Side-chain replacements in a minibinder against an EthD domain protein

The surface this binder covers is made of helices, strands and loops of an EthD domain-containing protein from Pseudomonadota. Methionine, leucine and aromatic side chains form a largely nonpolar pocket, with glutamates and arginines around it. All structures and binding outcomes here are computational predictions, and none comes from an assay.

Target sequence: MFKVVMPIKRKPGMSKAEFEAYYENNHRLIGEKYLRGYAHKYTRRYLHNLVDESGVDQEDPEYDVLLEAWYPDEETFREFLESISTPEITDEIETDEEKFMDRTNMRMYLIQESISDF

Starting binder sequence: GRRFSPAAEESVRRSRGNRAEMRAALPRLVRYHREGVPPEEALRRLDEEGLLLEAARVVLIEAYEKGLLEELLAQFAPAV

Predicted complex (target, then binder):
């Protein structure tokens, strides 16, 4: 399994609830359209603070969501990237990113898992 | 191997906020590389087209020389 993650922060001025709703109701549909036939899993892992003082929010987390996609292998991931590389598809995805994502620090990482047994 | 030098990794880090510029430049370099254009000439052409991000110079030429241009392009892929 070839697994990638992109940590994403919401656009300034947008609430966490608005960000989650936009992603799940709009951008996710674009992602599913293009990932169909490539990704084995497509996951948005929304991050929330563990500690909550009544009526007081903690400092804003550095990222709001971990965007993960899991592919059968690296070849399938590369085929996906090629499939979306045309200007038309890139413009569609990026135009929608601009509506809700803070794009200044977005980067994709390869996930390497080290798993403990209990 | 498939690793960038420390200087090229620093160049990637400095280029991170310029995703659109990197996505415009890298496909041109991929085409030049497939056509057998020498690295210096490929960067010169890119610069003449107004597509050479100065912060990216080190990583672009290293990726070109090592055949890692497609790997670099993946780091700037749009977010699904």
């Amino acid at each position: 399994m070839f697994k990638v993650v992109m940590p994403i922060k919401r656009k300034p001025g947008m609430s966490k609830a608005e960000f989650e709703a936009y992603y799940e109701n709009n951008h996710r549909l674009i992602g599913e359209k293009y990932l169909r036939g490539y990704a084995h899993k497509y996951t948005r892992r929304y991050l929330h603070n563990l500690v909550d003082e009544s009526g007081v929010d903690q400092e804003d987390p550095e990222y709001d969501v971990l965007l993960e996609a899991w592919y059968p292998d690296e070849e399938t991931f590369r085929e996906f990237l090629e499939s979306i590389s045309t200007p038309e598809i890139t413009d569609e995805i990026e135009t929608d990113e601009e509506k809700f994502m803070d794009r200044t620090n977005m980067r994709m990482y390869l996930i390497q898992e080290s798993i403990s047994d209990f | 191997g498939r690793r960038f030098s420390p200087a090229a990794e620093e160049s990637v880090r400095r280029s991170r906020g310029n995703r659109a510029e990197m996505r415009a430049a890298l496909p041109r370099l991929v085409r030049y590389h497939r056509e057998g254009v020498p690295p210096e000439e490929a960067l010169r052409r890119l610069d003449e087209e107004g597509l050479l991000l100065e912060a990216a110079r080190v990583v672009l030429i290293e990726a070109y020389e090592k055949g890692l241009l497609e790997e670099l392009l993946a780091q700037f892929a749009p977010a699904v």

The 80-residue binder places its tail, Pro78, Ala79 and Val80, in the pocket, while helices 2 and 5 meet the rim. Each step makes one replacement in the template, the best design so far.

1. What happens when the binder's last residue grows, as in Val80Trp? The score is about the same, and the template stays. Valine rests against target Gly31, Leu35 and Phe80. Tryptophan gives up Gly31 but also reaches target Val4, Tyr42, Leu67, Ala69 and Met108, keeping the backbone hydrogen bond to Tyr42 and adding one to Tyr23. The pocket seems to accept a large ring without rewarding it.

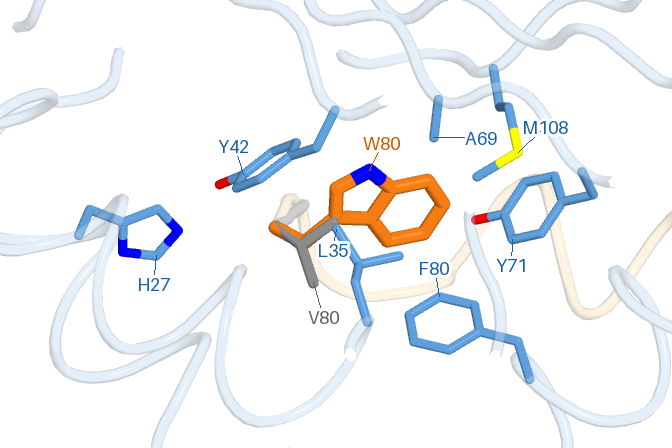
Val80Trp is shown with the old side chain gray, the new one orange and target residues, including Leu35, Tyr42 and Phe80, blue. Each close-up shows one of several predicted models, with close polar atoms joined by dashes; the discussion ignores those that don't recur across predictions.

2. How does a small amide fare next door, with Ala79Asn? Predicted affinity hardly moves, so alanine remains. Asparagine keeps the backbone hydrogen bonds to target His27 and Glu97 and adds a side-chain bond to Glu97, but loses alanine's packing against target Met101 and Met106. The polar gain may offset the nonpolar loss.

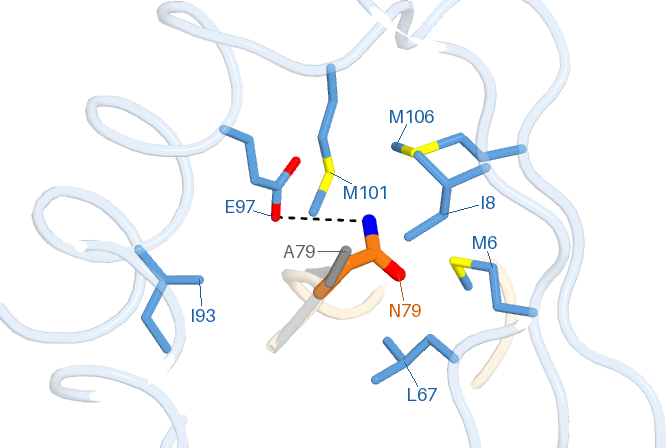
Ala79Asn is shown with target Met6, Glu97, Met101 and Met106.

3. What does an imidazole do at the tip of the tail, in Val80His? The variant is inferior by the score and is dropped. It yields no reliable bound structure to compare with valine's. Plausibly, a polar ring is costly to bury beside target Leu35 and Phe80.

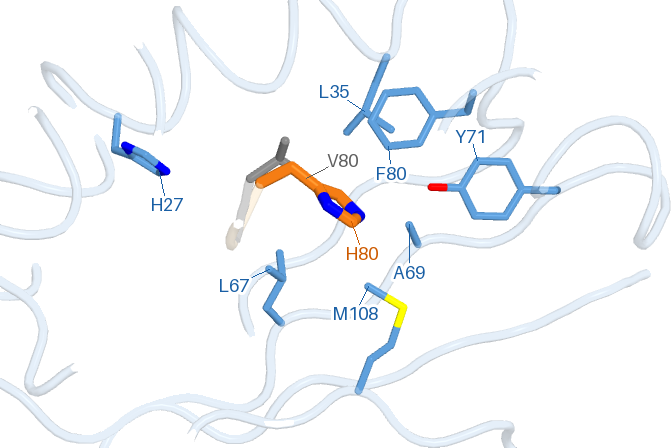
Val80His is shown with target His27, Leu35 and Phe80.

4. Moving to helix 2, what follows from Arg19His? The score stays level, and so arginine is kept. It lies against target Met106, close to the like charge of target Arg103. Histidine gives up both for contact with target Glu94, while binder Glu71 loses its salt bridge to target Arg78. Relief from repulsion may be balanced by lost contacts.

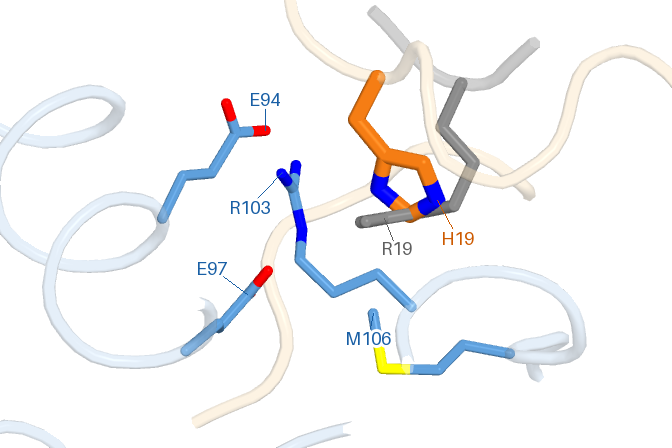
Arg19His is shown with target Glu94, Arg103 and Met106.

5. What if the tail is stiffened by Ala79Pro? This is expected to reduce affinity and is not adopted. The model cannot place the variant with confidence. Alanine's backbone bonds to target His27 and Glu97, and proline, which lacks an amide hydrogen and restricts backbone angles, probably disrupts that arrangement.

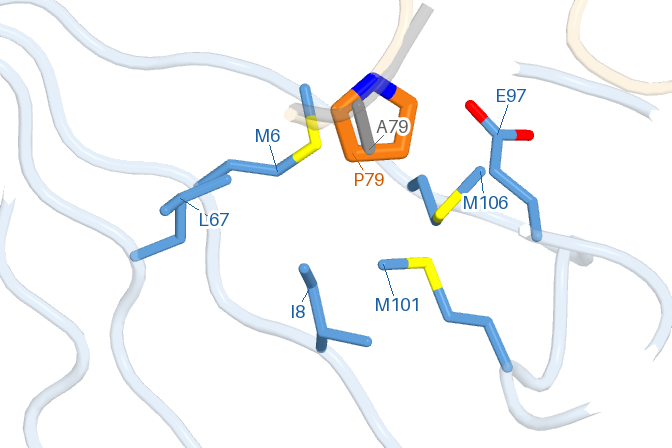
Ala79Pro is shown with target Met6, Glu97 and Met101.

6. Does Arg2His, in the binder's opening loop, make a difference? Essentially none by the score, and the template holds. Arginine sits near the positive charge of target Arg78, whereas histidine makes no lasting contact. That repulsion appears to cost little.

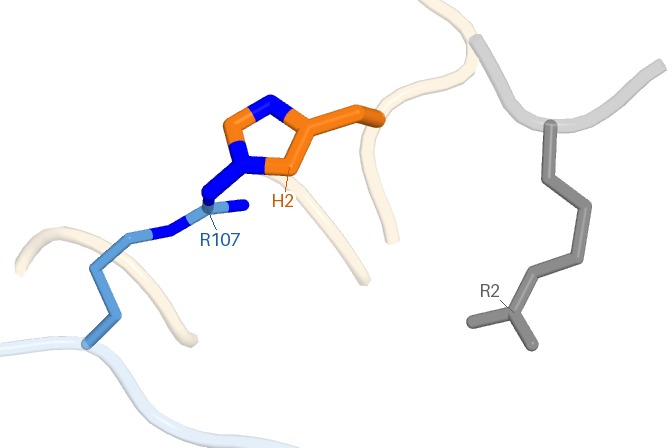
Arg2His is shown with target Arg107, the old binder laid onto the new pose.

7. What comes of shortening an acid on helix 5, with Glu70Asp? The variant roughly ties with the template and is set aside. Glutamate only grazes target Arg78, while aspartate packs against it and forms a salt bridge. However, aspartate also nears the negative target Glu74, and binder Glu71 loses its own bridge to Arg78, so the pairing seems merely to change hands.

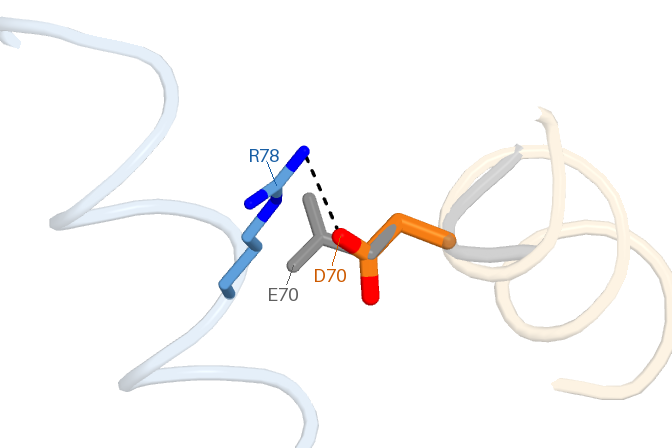
Glu70Asp is shown with target Arg78, the old binder laid onto the new pose.

8. And if the charge in the opening loop is reversed, by Arg2Glu? Expected affinity is much the same, so Arg2 stays. An acid could in principle attract target Arg78, which the arginine lies near, but it finds no stable partner. Like step 6, this suggests that position 2 contributes little.

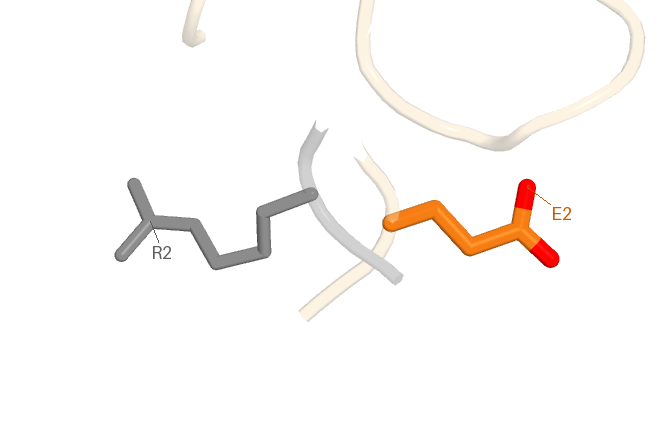
Arg2Glu is shown with the old binder laid onto the new pose and no target residue close enough to draw.

9. How does the tail respond to trimming, with Val80Ala? The score is about unchanged, and valine is retained. Alanine loses the packing against target Gly31 and Phe80 but still touches Leu35, and its backbone bonds to target His27 as well as Tyr42. Taken with tryptophan, this implies that size matters little here.

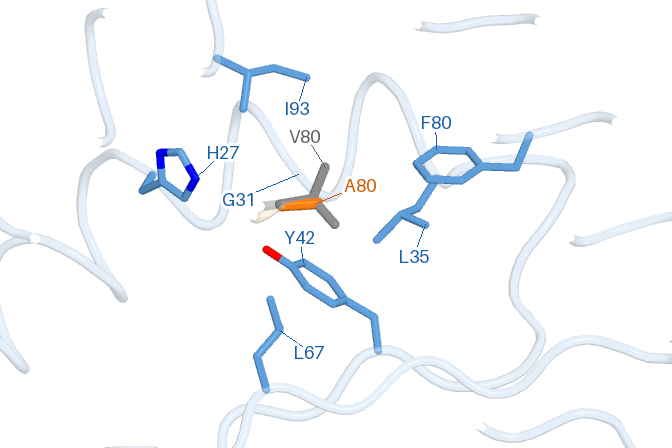
Val80Ala is shown with target His27, Leu35 and Tyr42.

10. What about a positive charge at the same place, Val80Arg? It is inferior by the score and goes no further. No dependable pose emerges. The likely difficulty is that a charged group must shed water to occupy valine's nonpolar surroundings.

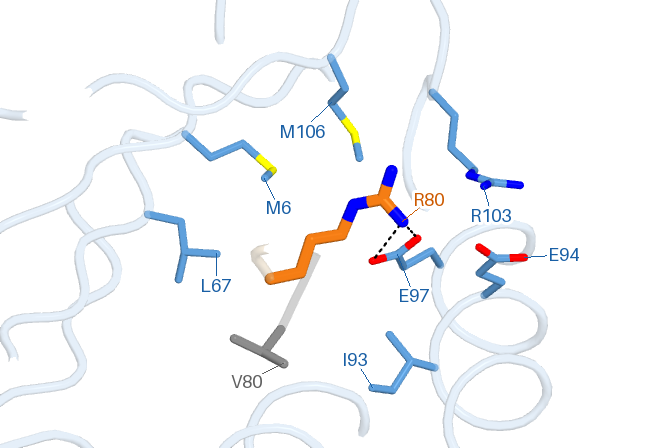
Val80Arg is shown with target Glu94, Glu97 and Arg103.

11. What does Pro27Arg do in helix 2? It is superior by the score and becomes the template. Proline has no persistent target contact, and arginine only brushes target Ser85. Packing against target Glu94 meanwhile passes from binder Arg23 to Pro78. These contacts hardly explain the gain. Removing a proline may steady the helix by restoring a backbone hydrogen bond.

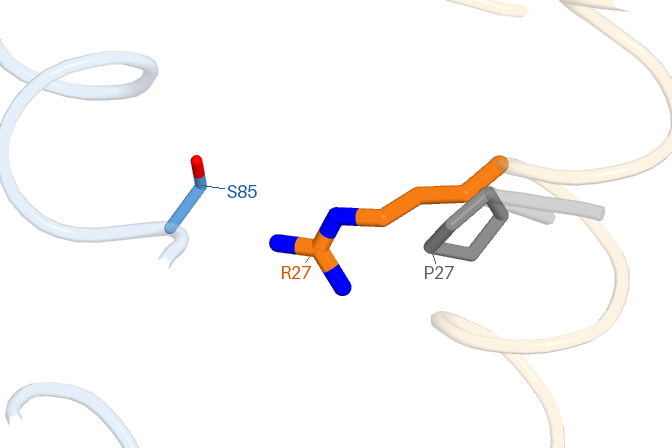
Pro27Arg is shown with target Ser85.

12. With binder Arg27 in place, how does Ala74Ile on helix 5 compare? It comes out about even and is not kept. Alanine already meets target Phe77, and isoleucine extends to target Met108 as well. The wider nonpolar contact brings no evident benefit.

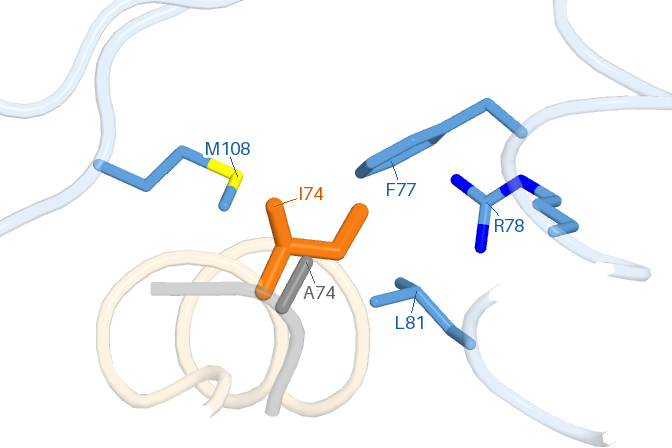
Ala74Ile is shown with target Phe77, Leu81 and Met108.

13. What happens when a neutral amide ends the chain, in Val80Gln? This is expected to reduce affinity greatly, and the template stands. Valine packs against target Gly31, Leu35 and Phe80, with backbone bonds to Tyr23 and Tyr42, whereas the variant has no trustworthy pose. Since histidine and arginine also lose ground and alanine and tryptophan do not, polarity seems to be the problem, even without charge.

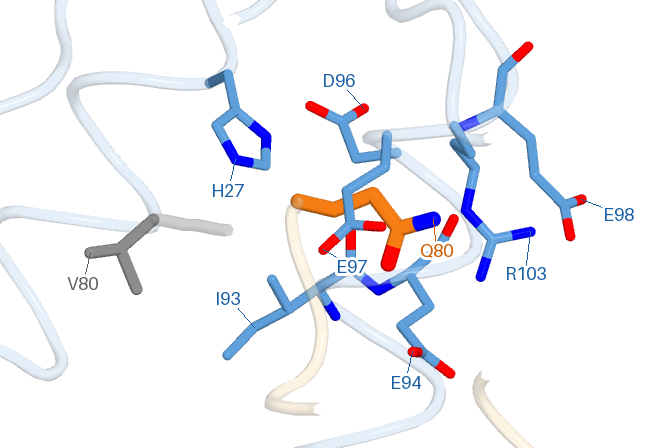
Val80Gln is shown with target His27, Glu94 and Glu97, the variant laid onto the earlier design's pose.

14. Does exchanging an acid for a flexible nonpolar chain, Glu70Met, alter the prediction? Not appreciably, so glutamate stays. Methionine trades a glancing contact with target Arg78 for packing against target Leu81, and binder Arg19 gains a salt bridge to target Glu97. Nonpolar contact alone at position 70 apparently adds little.

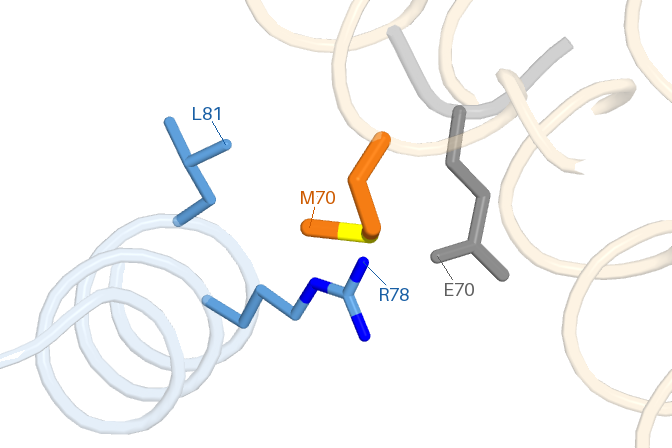
Glu70Met is shown with target Arg78 and Leu81.

15. What of methionine in the tail loop, with Ala77Met? The score barely shifts, and the replacement is left out. Alanine skims target Met6, Leu81 and Met108, while methionine settles against Leu81, Ile84 and Ser85. Among other shifts, binder Ala79 loses its packing against target Glu97 and Met106, so one part of the tail may gain at another's expense.

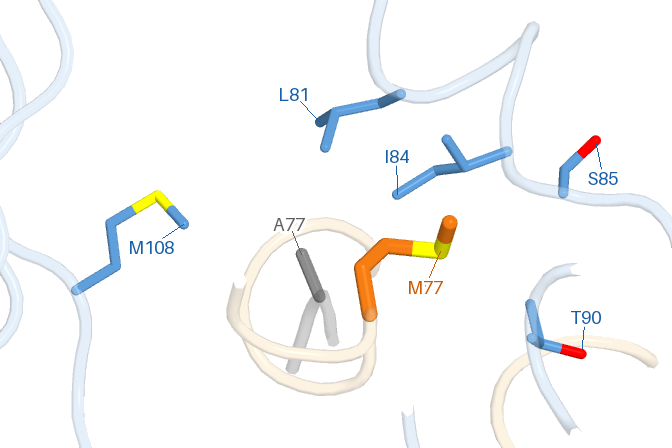
Ala77Met is shown with target Leu81, Ile84 and Ser85.

16. Turning to helix 1, what is the effect of Glu9Val? Predicted affinity is about equal, and the template is unchanged. Glutamate's salt bridge to target Arg107 disappears, and valine finds no regular partner. Binder Gln75 moves its hydrogen bond from Arg107 to the backbone of target Met108, and binder Arg27 bonds to the backbone of target Ser85, which might compensate.

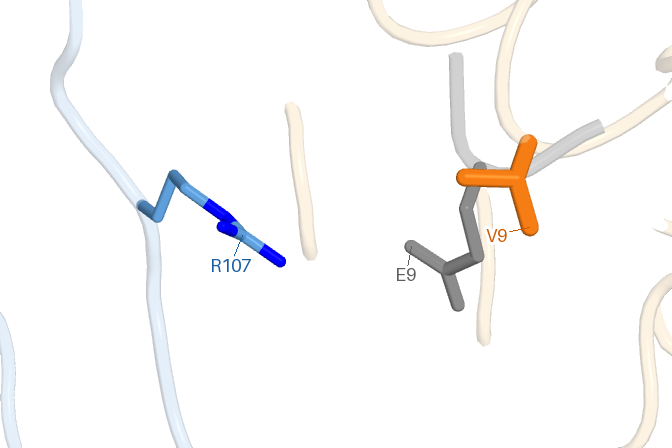
Glu9Val is shown with target Arg107.

17. And Glu9Gln, which keeps the shape but removes the charge? It too scores level and is not carried forward. Both the salt bridge and binder Gln75's hydrogen bond to target Arg107 are lost, this time without new bonds. The pair of results suggests that this bridge is dispensable.

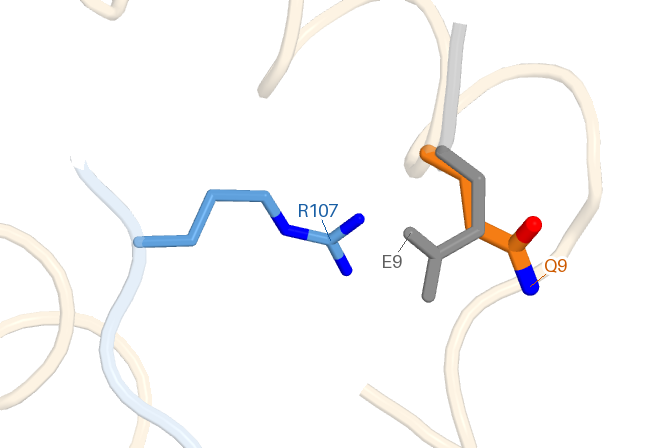
Glu9Gln is shown with target Arg107.

18. What does Gly17Ser do in the loop after helix 1? It is expected to enhance affinity and joins the template. Glycine makes no sustained contact, whereas serine rests against target Thr104. Binder Arg16 now meets target Asn105, binder Arg19 pairs with target Glu97, and binder Gln75 bonds backbone to backbone with target Met108, although the tail loses some packing. Serine may help by restraining the loop as well as through its own contact.

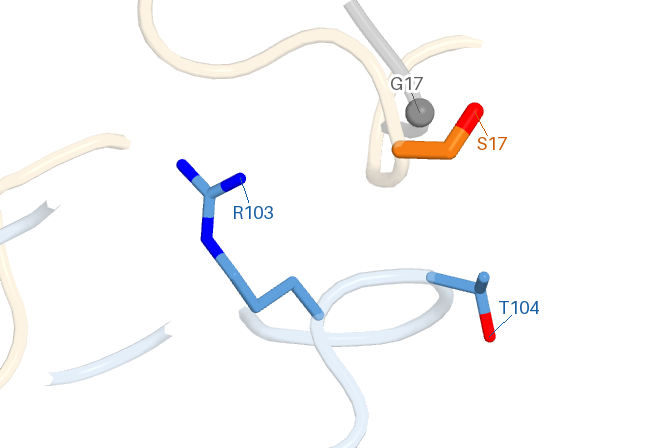
Gly17Ser is shown with target Arg103 and Thr104.

19. How does an aromatic ring fare on helix 5, with Glu70Tyr? It is far superior by the score and becomes the template. Where glutamate scarcely reaches target Arg78, tyrosine packs against target Arg78 and Glu82 and hydrogen bonds to Glu82. Binder Arg34 also gains a salt bridge to Glu82, and binder Arg23 and Arg27 settle against target Thr90 and Ser85, while helix 1 loses contacts with target Asn105 and Arg107. A broad ring with a hydroxyl may suit this charged rim by combining packing and hydrogen donation, as aspartate and methionine cannot.

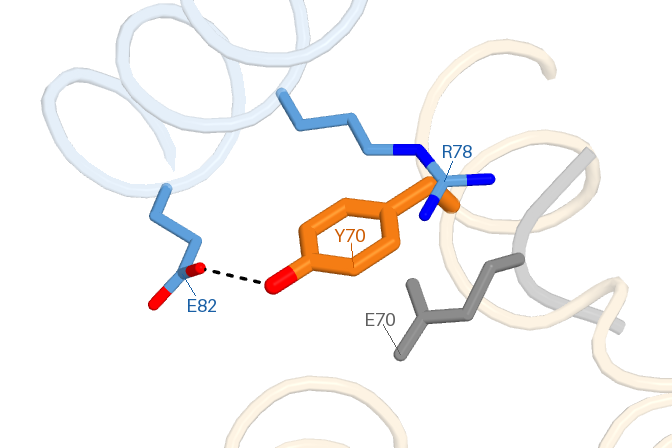
Glu70Tyr is shown with target Arg78 and Glu82.

The best design of the series carries Gly17Ser, Pro27Arg and Glu70Tyr. It is far superior to the start by the score, and its interface is predicted with confidence.

Final binder sequence: GRRFSPAAEESVRRSRSNRAEMRAALRRLVRYHREGVPPEEALRRLDEEGLLLEAARVVLIEAYEKGLLYELLAQFAPAV

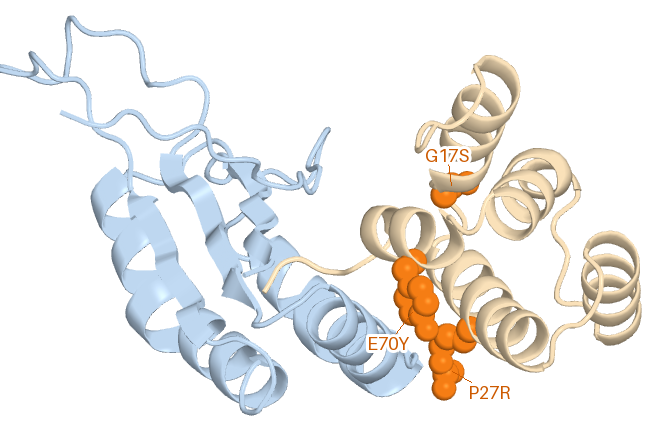
The whole final complex is shown with the target pale blue, the binder pale orange and the side chains that differ from the start as orange spheres.

What, then, does this target want? The predictions favor a tail held by backbone hydrogen bonds and nonpolar packing. Binder Pro78 lies against target Ile84, Thr90 and Ile93. Binder Ala79 sits among the target's methionines and bonds to its His27 and Glu97, and binder Val80 bonds to target Tyr23 and Tyr42. Position 79 accepts alanine or asparagine, but proline is disfavored. Position 80 accepts hydrophobic side chains of very different sizes, while histidine, arginine and especially glutamine are best avoided.

At the rim, the predictions favor tyrosine at binder position 70, against target Arg78 and Glu82, along with arginine over proline at 27 and serine over glycine at 17. In the final model, binder Arg19 and Arg23 pair with target Glu94, binder Arg34 with target Glu82, and binder Glu71 with target Arg78, while binder Leu73 and Ala74 cover target Leu81. Extra bulk at binder positions 74, 77 and 80 and altered charge at 2, 9 and 19 bring no predicted gain, so an added contact does not by itself make a better design.